# Side-chain substitutions in a nanobody against an Evtepia DUF3870 protein

The target was a DUF3870 domain-containing protein from Evtepia, possibly a single domain of it: MTVPKVFLSGYAKLPDNTTAQKLYNHLVLVVTAESSTGTILDADCTMATELGRRFIRELLVGYALTRGPDPLVERLNQSYYGHLRKALQTCIKGICLQYGELSRSSTAAQ

The starting binder was a nanobody (VHH): EVQLVESGGGVVQPGGSLRLSCAASGFTISESNMYWYRQAAGIERELIAAILLLGFKFYVDSVKGRFTISRDNSENTMYLQMNSLRAEDTGLYYCARIPRGLIIRMDGINGYASWGQGTLVTVSS

The predicted pose of the binder on its target:
Amino acid sequence: MTVPKVFLSGYAKLPDNTTAQKLYNHLVLVVTAESSTGTILDADCTMATELGRRFIRELLVGYALTRGPDPLVERLNQSYYGHLRKALQTCIKGICLQYGELSRSSTAAQ
Amino acid sequence: EVQLVESGGGVVQPGGSLRLSCAASGFTISESNMYWYRQAAGIERELIAAILLLGFKFYVDSVKGRFTISRDNSENTMYLQMNSLRAEDTGLYYCARIPRGLIIRMDGINGYASWGQGTLVTVSS
């Protein structure tokens, strides 16, 4: 029996910009995680480059979502200086919120 | 009422290709997170691919590079192009709509998902 896994996503609207198509300017961050421990197993996002997506994946994989967003946001802030920093923070917080809902409801489901 | 109808399954030799379709009604597919799951005999359904609201595509490792998810908004239809098929790809293939913001279980049934009836893919050895 494989370890149960969940797919979580976070969304952030990018800053409004009249010269860009702003209705399509979102950052999406997705992770897969072990359901019971919250350990991130994989991550991907809508950054334009594979190098950027790989960087974010390497930053996130192994983090336990049970720790909440703050340690991960701090890790991000120490190593990522691009213009998507705030959007990534928003996505991380959303993913942690989703995982918190799973943790609370898992005892009811079982 | 939300309806999903899969089609395009069949029998194919290893290394072959199939294109699955998921025709949607009762909602706009381009405004939804859409998913492909598959179920081999004796196993729970497993997530294999997703196309999210903004067009972001996700694949599990076992199909990455071989399968391509897409949608045609004018036909309100999602597709799964399956190339380099293997015997392990045999199973029932389901499309699903799962409301945004809900937890997506990668194995088993998501409680509030809308599912199609499935289309059978058989890869002969």
């Amino acid at each position: 029996m494989t370890v149960p896994k969940v797919f979580l996503s976070g969304y952030a609207k990018l800053p409004d910009n009249t010269t860009a198509q702003k209705l399509y300017n979102h950052l999406v961050l997705v992770v897969t995680a072990e359901s019971s421990t919250g350990t991130i197993l994989d991550a991907d996002c809508t950054m334009a480059t594979e190098l950027g997506r790989r960087f974010i994946r390497e930053l996130l994989v192994g983090y336990a979502l049970t720790r909440g967003p703050d340690p991960l946001v701090e890790r991000l802030n120490q190593s990522y200086y691009g213009h998507l920093r705030k959007a990534l923070q928003t996505c991380i917080k959303g993913i942690c919120l989703q995982y918190g809902e799973l943790s609370r409801s898992s005892t009811a489901a079982q | 009422e939300v309806q999903l109808v899969e089609s395009g399954g069949g029998v194919v030799q290893p290394g072959g290709s199939l294109r699955l379709s998921c025709a949607a009604s009762g909602f706009t597919i381009s405004e939804s997170n859409m998913y492909w799951y598959r179920q081999a005999a004796g196993i729970e359904r497993e997530l294999i691919a997703a196309i999210l609201l903004l067009g972001f595509k996700f694949y599990v490792d076992s199909v990455k590079g071989r399968f391509t998810i897409s949608r045609d908004n004018s036909e309100n239809t999602m597709y799964l192009q399956m190339n380099s098929l293997r015997a392990e790809d045999t199973g029932l293939y389901y499309c699903a709509r799962i409301p945004r913001g809900l937890i997506i279980r990668m194995d088993g049934i998501n409680g509030y998902a809308s599912w199609g009836q499935g289309t059978l893919v058989t890869v002969s050895s």

Residues are numbered sequentially along each chain, without an antibody numbering scheme. Every structure and binding outcome here was computed, and nothing was measured experimentally.

The site lay mainly on the target's β-strands. Target Phe7 was surrounded by binder Tyr35, Leu47, Leu52, Phe58, Ile104 and Met106. The last two, in CDR3, also formed backbone-to-backbone hydrogen bonds with target Phe7 and Lys5, respectively. Binder Ile103 reached from that strand to a target helix bearing Gln98 and Leu102. In CDR2, Leu54 met target His26, while Phe56 covered target Val30, Asp44, Cys45 and Thr46. Target Tyr11 was hydrogen-bonded to binder Asn33 and lay against binder Arg100. Each design was made from the running best, initially the starting nanobody, and compared with it.

1. Serine in place of Ile104, in CDR3, greatly reduced predicted binding. Isoleucine had rested against target Phe7 while its backbone hydrogen-bonded to the same residue. The serine design could not be placed reliably on the target, so its contacts were unknown. A small polar side chain probably covered the aromatic ring poorly, and serine also favors an extended backbone less than isoleucine does. The starting nanobody remained the running best.

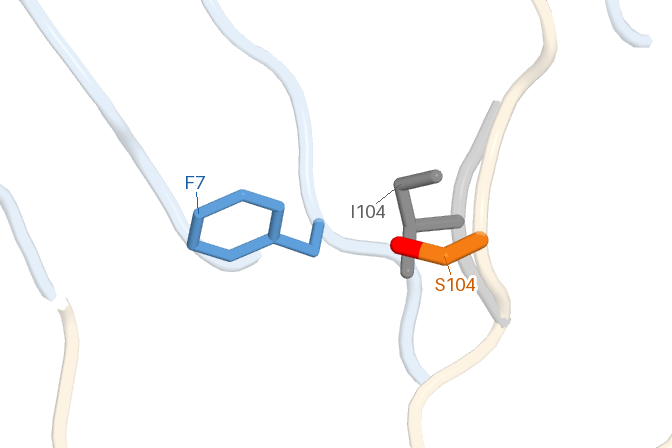
Serine (orange) in place of binder Ile104 (gray), with target Phe7 in blue. These views use one predicted model apiece and draw its polar contacts as dashes; the discussion ignores those that don't recur across predictions.

2. Valine in place of Ile104 greatly improved predicted binding. Both the backbone hydrogen bond and the packing with target Phe7 persisted, so the contacts alone did not explain the gain. Valine is one carbon smaller than isoleucine but is likewise nonpolar and β-branched, a shape suited to strand-like pairing. It may have fitted the space beside the ring more comfortably. This design became the running best, and Val104 was carried forward.

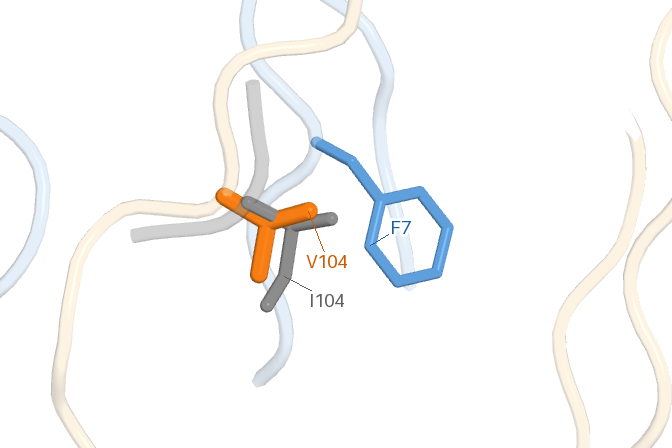
Valine in place of binder Ile104, beside target Phe7.

3. Glutamine in place of Asp107, in CDR3, left predicted binding essentially unchanged. Either residue hydrogen-bonded to the backbone of target Lys5, which suggested that this contact did not require a negative charge. Elsewhere, a backbone hydrogen bond from binder Leu102 to target Gln98 disappeared without evident net cost. Asp107 was retained.

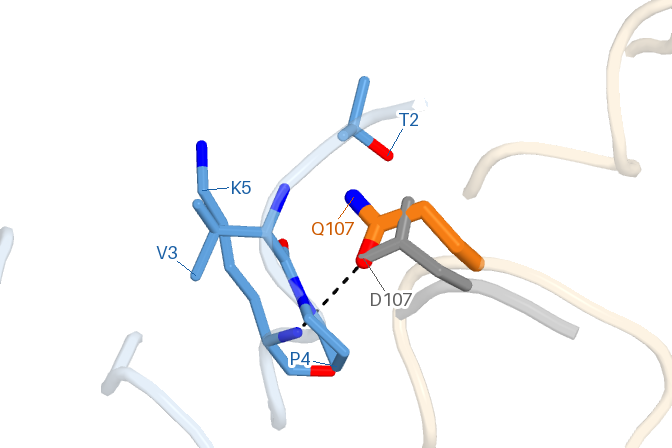
Glutamine in place of binder Asp107, with target Thr2, Val3, Pro4 and Lys5.

4. With methionine in place of Leu52, in CDR2, the nanobody was predicted to bind more weakly. Methionine touched target Phe7 as leucine had, but target Gln98 lost both its hydrogen bond with the backbone of binder Leu102 and its packing with binder Ile103. The longer, more flexible side chain may have altered how the binder sat around Phe7, with effects reaching CDR3. The substitution was not kept.

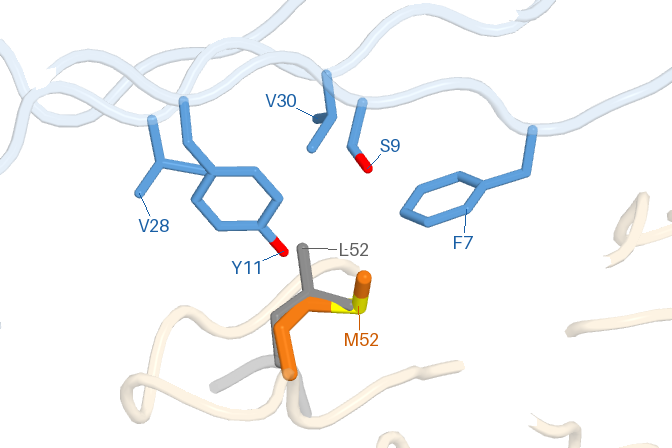
Methionine in place of binder Leu52, with target Phe7, Ser9, Tyr11, Val28 and Val30.

5. Tyrosine in place of Leu52 was predicted to be severely damaging. Leucine had formed part of the nonpolar wall around target Phe7, whereas the tyrosine design gave no dependable model of the complex. A large, rigid ring with a polar tip was probably hard to accommodate among the other side chains gathered there. Leu52 stayed.

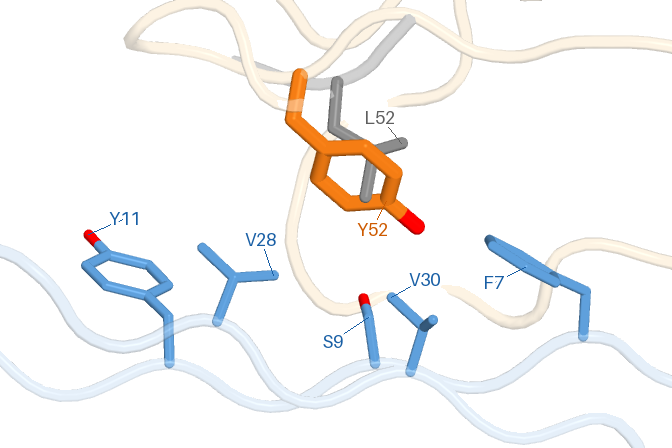
Tyrosine in place of binder Leu52, shown near target Phe7, Ser9, Tyr11, Val28 and Val30.

6. Proline in place of Met106, in CDR3, was predicted to destabilize the complex greatly. Methionine had lain across target Lys5, Val6, Phe7 and Thr32 and made a backbone hydrogen bond with Lys5. No trustworthy bound arrangement emerged with proline. Its ring restricts the backbone, removes the amide hydrogen and has little reach, so it could have disrupted both the pairing and the packing. The running best stood.

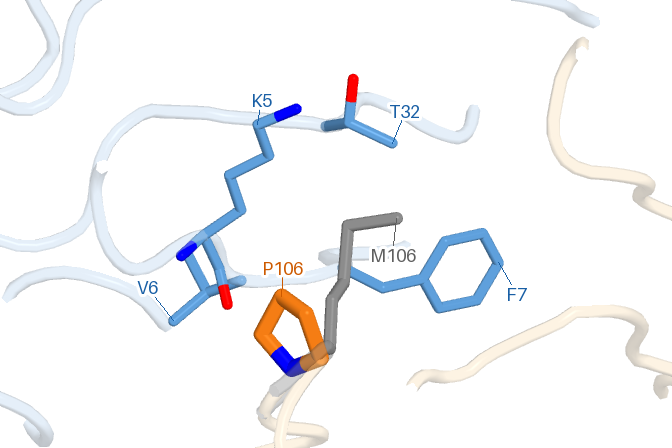
Proline in place of binder Met106, laid onto the earlier design's pose, with target Lys5, Val6, Phe7 and Thr32.

7. Leucine in place of Val104 was far inferior by the score. Valine had engaged target Phe7 through both backbone and side chain, but with leucine the binder's position became uncertain. Leucine is nonpolar and the same size as isoleucine, yet it branches one carbon farther from the backbone. Together with the serine and isoleucine results, this suggested that the position preferred a compact, nonpolar, β-branched residue. Val104 was kept.

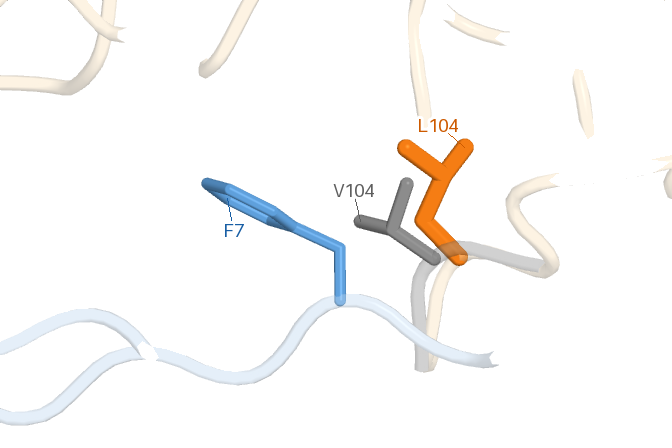
Leucine in place of binder Val104, next to target Phe7.

8. Valine in place of Met106 sharply reduced predicted binding. It preserved the backbone hydrogen bond and still touched target Lys5, Val6, Phe7 and Thr32. However, binder Phe58 lost contact with target Thr32, and binder Leu102 and Ile103 lost their interactions with target Gln98. Binder Lys64 also came close to target Arg57, another positive charge. A plausible reading was that the shorter side chain reached its partners only by shifting the binder at the expense of other contacts. Met106 was retained.

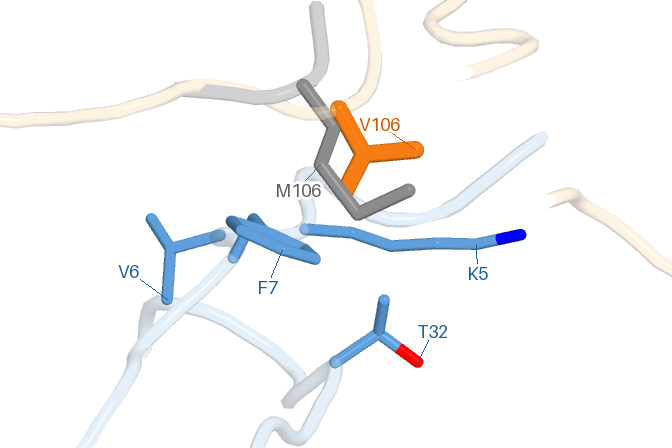
Valine in place of binder Met106, with target Lys5, Val6, Phe7 and Thr32.

9. With glutamine in place of Met106, the design was predicted to bind far more weakly. Its placement was too uncertain to show whether any of methionine's contacts survived. Glutamine has a similar length but ends in a polar amide, which is costly to remove from water without hydrogen-bond partners. Length alone therefore seemed insufficient against target Val6 and Phe7. The running best did not change.

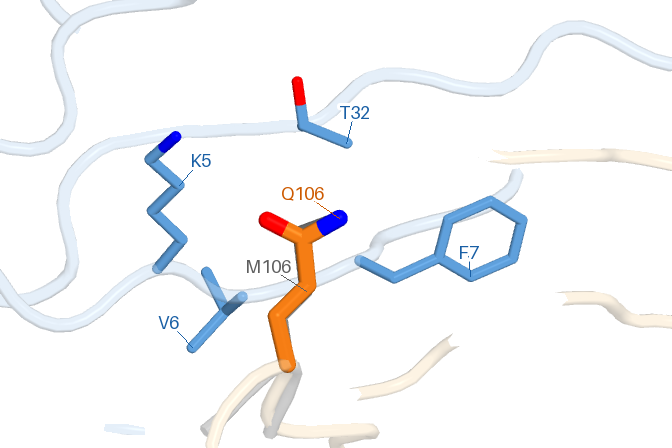
Glutamine in place of binder Met106, beside target Lys5, Val6, Phe7 and Thr32.

10. Phenylalanine in place of Leu54, in CDR2, was predicted to stabilize the complex. In the running best, leucine had contacted target Leu23 and His26. Phenylalanine kept His26, gave up Leu23 and reached Tyr11 and Val28. Binder Arg100 also regained the contact with target Tyr11 that it had made in the starting design. The broad, flat ring probably suited this patch of aromatic and aliphatic side chains better than leucine did. This design, carrying Phe54 and Val104, became the running best.

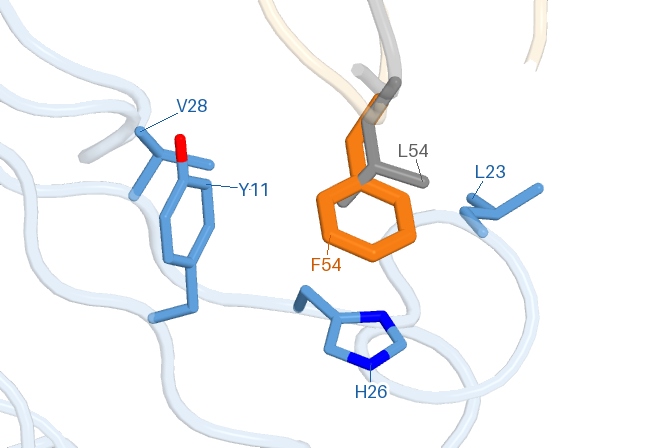
Phenylalanine in place of binder Leu54, with target Tyr11, Leu23, His26 and Val28.

11. Glutamate in place of Met106 was predicted to be highly damaging. The backbone hydrogen bond and packing with target Lys5 remained, but the contacts with target Val6, Phe7 and Thr32 were lost. Although a nearby lysine might seem to invite an acidic residue, no salt bridge appeared. The carboxylate probably avoided the largely nonpolar surface that methionine had covered. The substitution was dropped.

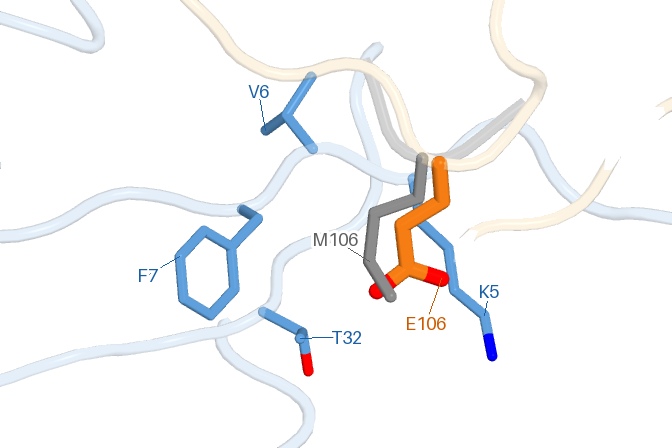
Glutamate in place of binder Met106, with target Lys5, Val6, Phe7 and Thr32.

12. Aspartate in place of Arg105, in CDR3, greatly reduced predicted binding. Arginine had only grazed target Lys5, Val6, Ser35, Leu102 and Ser106, and the aspartate design yielded no reliable complex. Such light contacts did not account for so large a loss. The charge reversal may have mattered, or aspartate's low preference for strands may have disturbed the backbone between binder Val104 and Met106. Arg105 stayed.

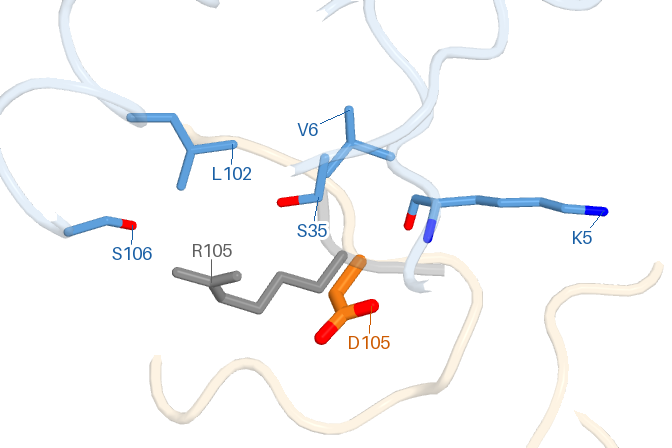
Aspartate in place of binder Arg105, with target Lys5, Val6, Ser35, Leu102 and Ser106.

13. Glycine in place of Met106 was far inferior by the score. The prediction did not settle on a credible way for the two proteins to meet. Glycine can still form backbone hydrogen bonds, but it has no side chain to lay across target Lys5, Val6, Phe7 and Thr32. Lost packing and a more flexible loop were both likely contributors, and methionine was kept.

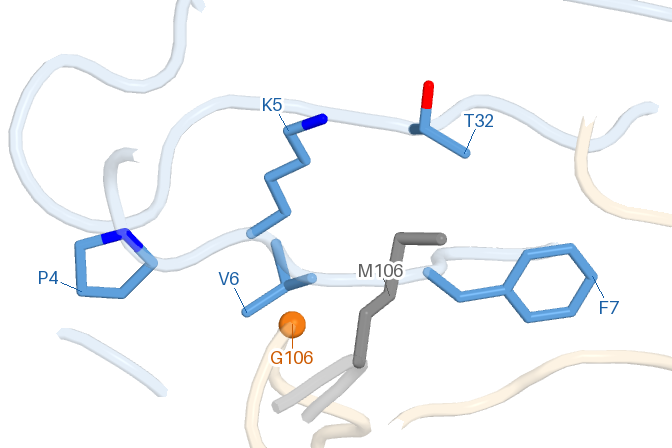
Glycine in place of binder Met106, laid onto the earlier design's pose, with target Pro4, Lys5, Val6, Phe7 and Thr32.

14. Arginine in place of Phe56, in CDR2, was predicted to destabilize the complex severely. Phenylalanine had spanned target Val28, Val30, Asp44, Cys45 and Thr46, whereas the arginine design could not be positioned with confidence. Despite the acidic Asp44, this patch included two valines and a cysteine. It probably suited a nonpolar ring much better than a flexible, charged side chain. Phe56 was retained.

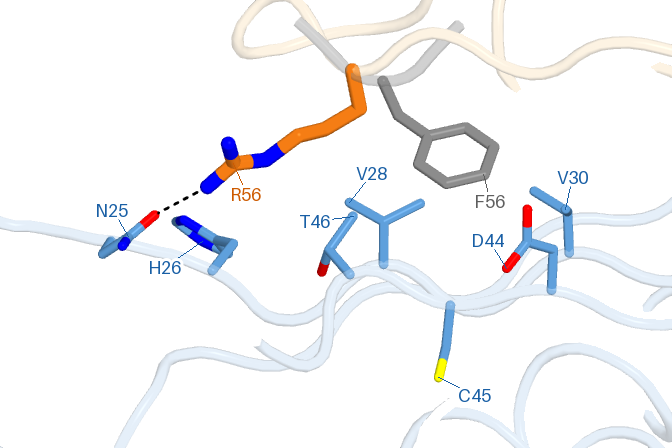
Arginine in place of binder Phe56, with target residues including Val28, Val30, Asp44, Cys45 and Thr46.

15. Glutamine in place of Met106, now in the design carrying Phe54, again reduced predicted binding greatly. This time the model was clear enough to interpret. Glutamine kept the backbone hydrogen bond with target Lys5 and touched Lys5 and Thr32, but it no longer met Val6 or Phe7. Glutamate had lost those same two nonpolar partners, supporting the inference that this position needed hydrophobic character as well as reach. The running best stood.

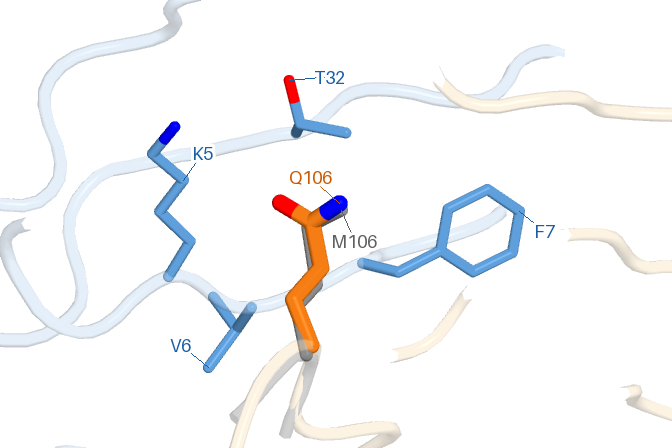
Glutamine in place of binder Met106, shown with target Lys5, Val6, Phe7 and Thr32.

16. Valine in place of Leu52 was predicted to be tolerated, leaving the design about level with the running best. Valine maintained the contact with target Phe7, and neighboring binder Leu53 gained one with target Tyr11 without a clear net benefit. Set beside methionine and tyrosine, this suggested that the position accepted compact, branched aliphatic residues more readily than longer or bulkier ones. The substitution was not carried forward.

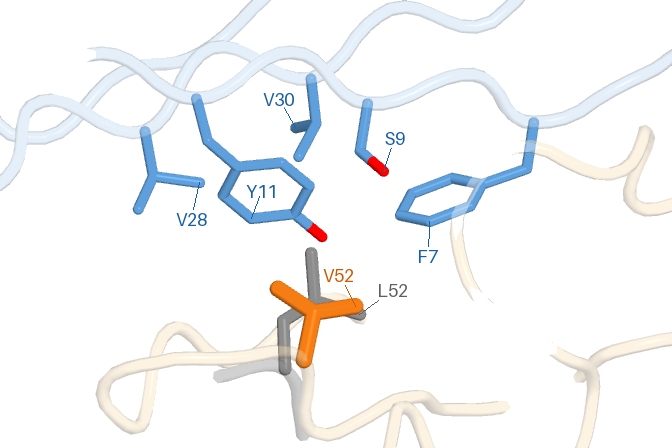
Valine in place of binder Leu52, with target Phe7, Ser9, Tyr11, Val28 and Val30.

The best overall was design 10, with phenylalanine in place of Leu54 and valine in place of Ile104. It was predicted to bind far more tightly than the starting nanobody, although its interface was modelled with only moderate confidence.

Its sequence was: EVQLVESGGGVVQPGGSLRLSCAASGFTISESNMYWYRQAAGIERELIAAILLFGFKFYVDSVKGRFTISRDNSENTMYLQMNSLRAEDTGLYYCARIPRGLIVRMDGINGYASWGQGTLVTVSS

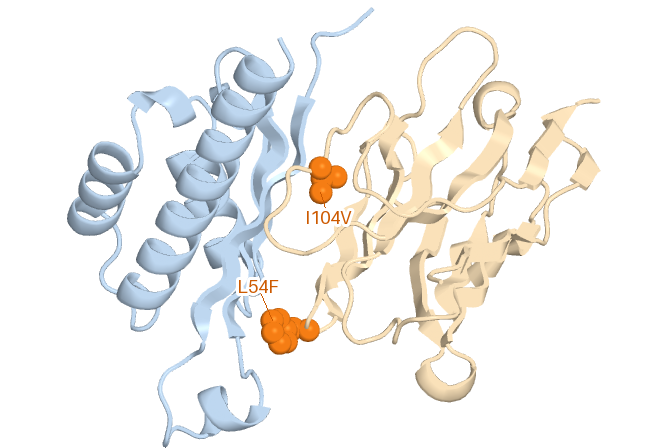
The whole final complex, with the target in pale blue, the binder in pale orange and the substituted side chains Phe54 and Val104 as orange spheres.

Against this target, the predictions favored a binder that paired its CDR3 backbone with target Lys5 and Phe7 and enclosed the Phe7 ring in largely nonpolar side chains. Binder position 104 did best with small, β-branched valine. Position 106 did best with long, unbranched, nonpolar methionine, and every replacement tried there was far inferior. Between them, Arg105 was strongly preferred to aspartate despite its light contacts, while position 107 accepted either aspartate or glutamine.

In CDR2, the predictions favored leucine or valine at position 52, phenylalanine at 54 against target Tyr11, His26 and Val28, and phenylalanine at 56 over the patch around target Val30. Binder Asn33, Tyr35, Leu47, Phe58, Arg100, Leu102 and Ile103 also made contacts, but their preferences went untested. The choices predicted to be worth avoiding were methionine or tyrosine at 52, arginine at 56, serine or leucine at 104, aspartate at 105, and short, polar or backbone-restricting residues at 106.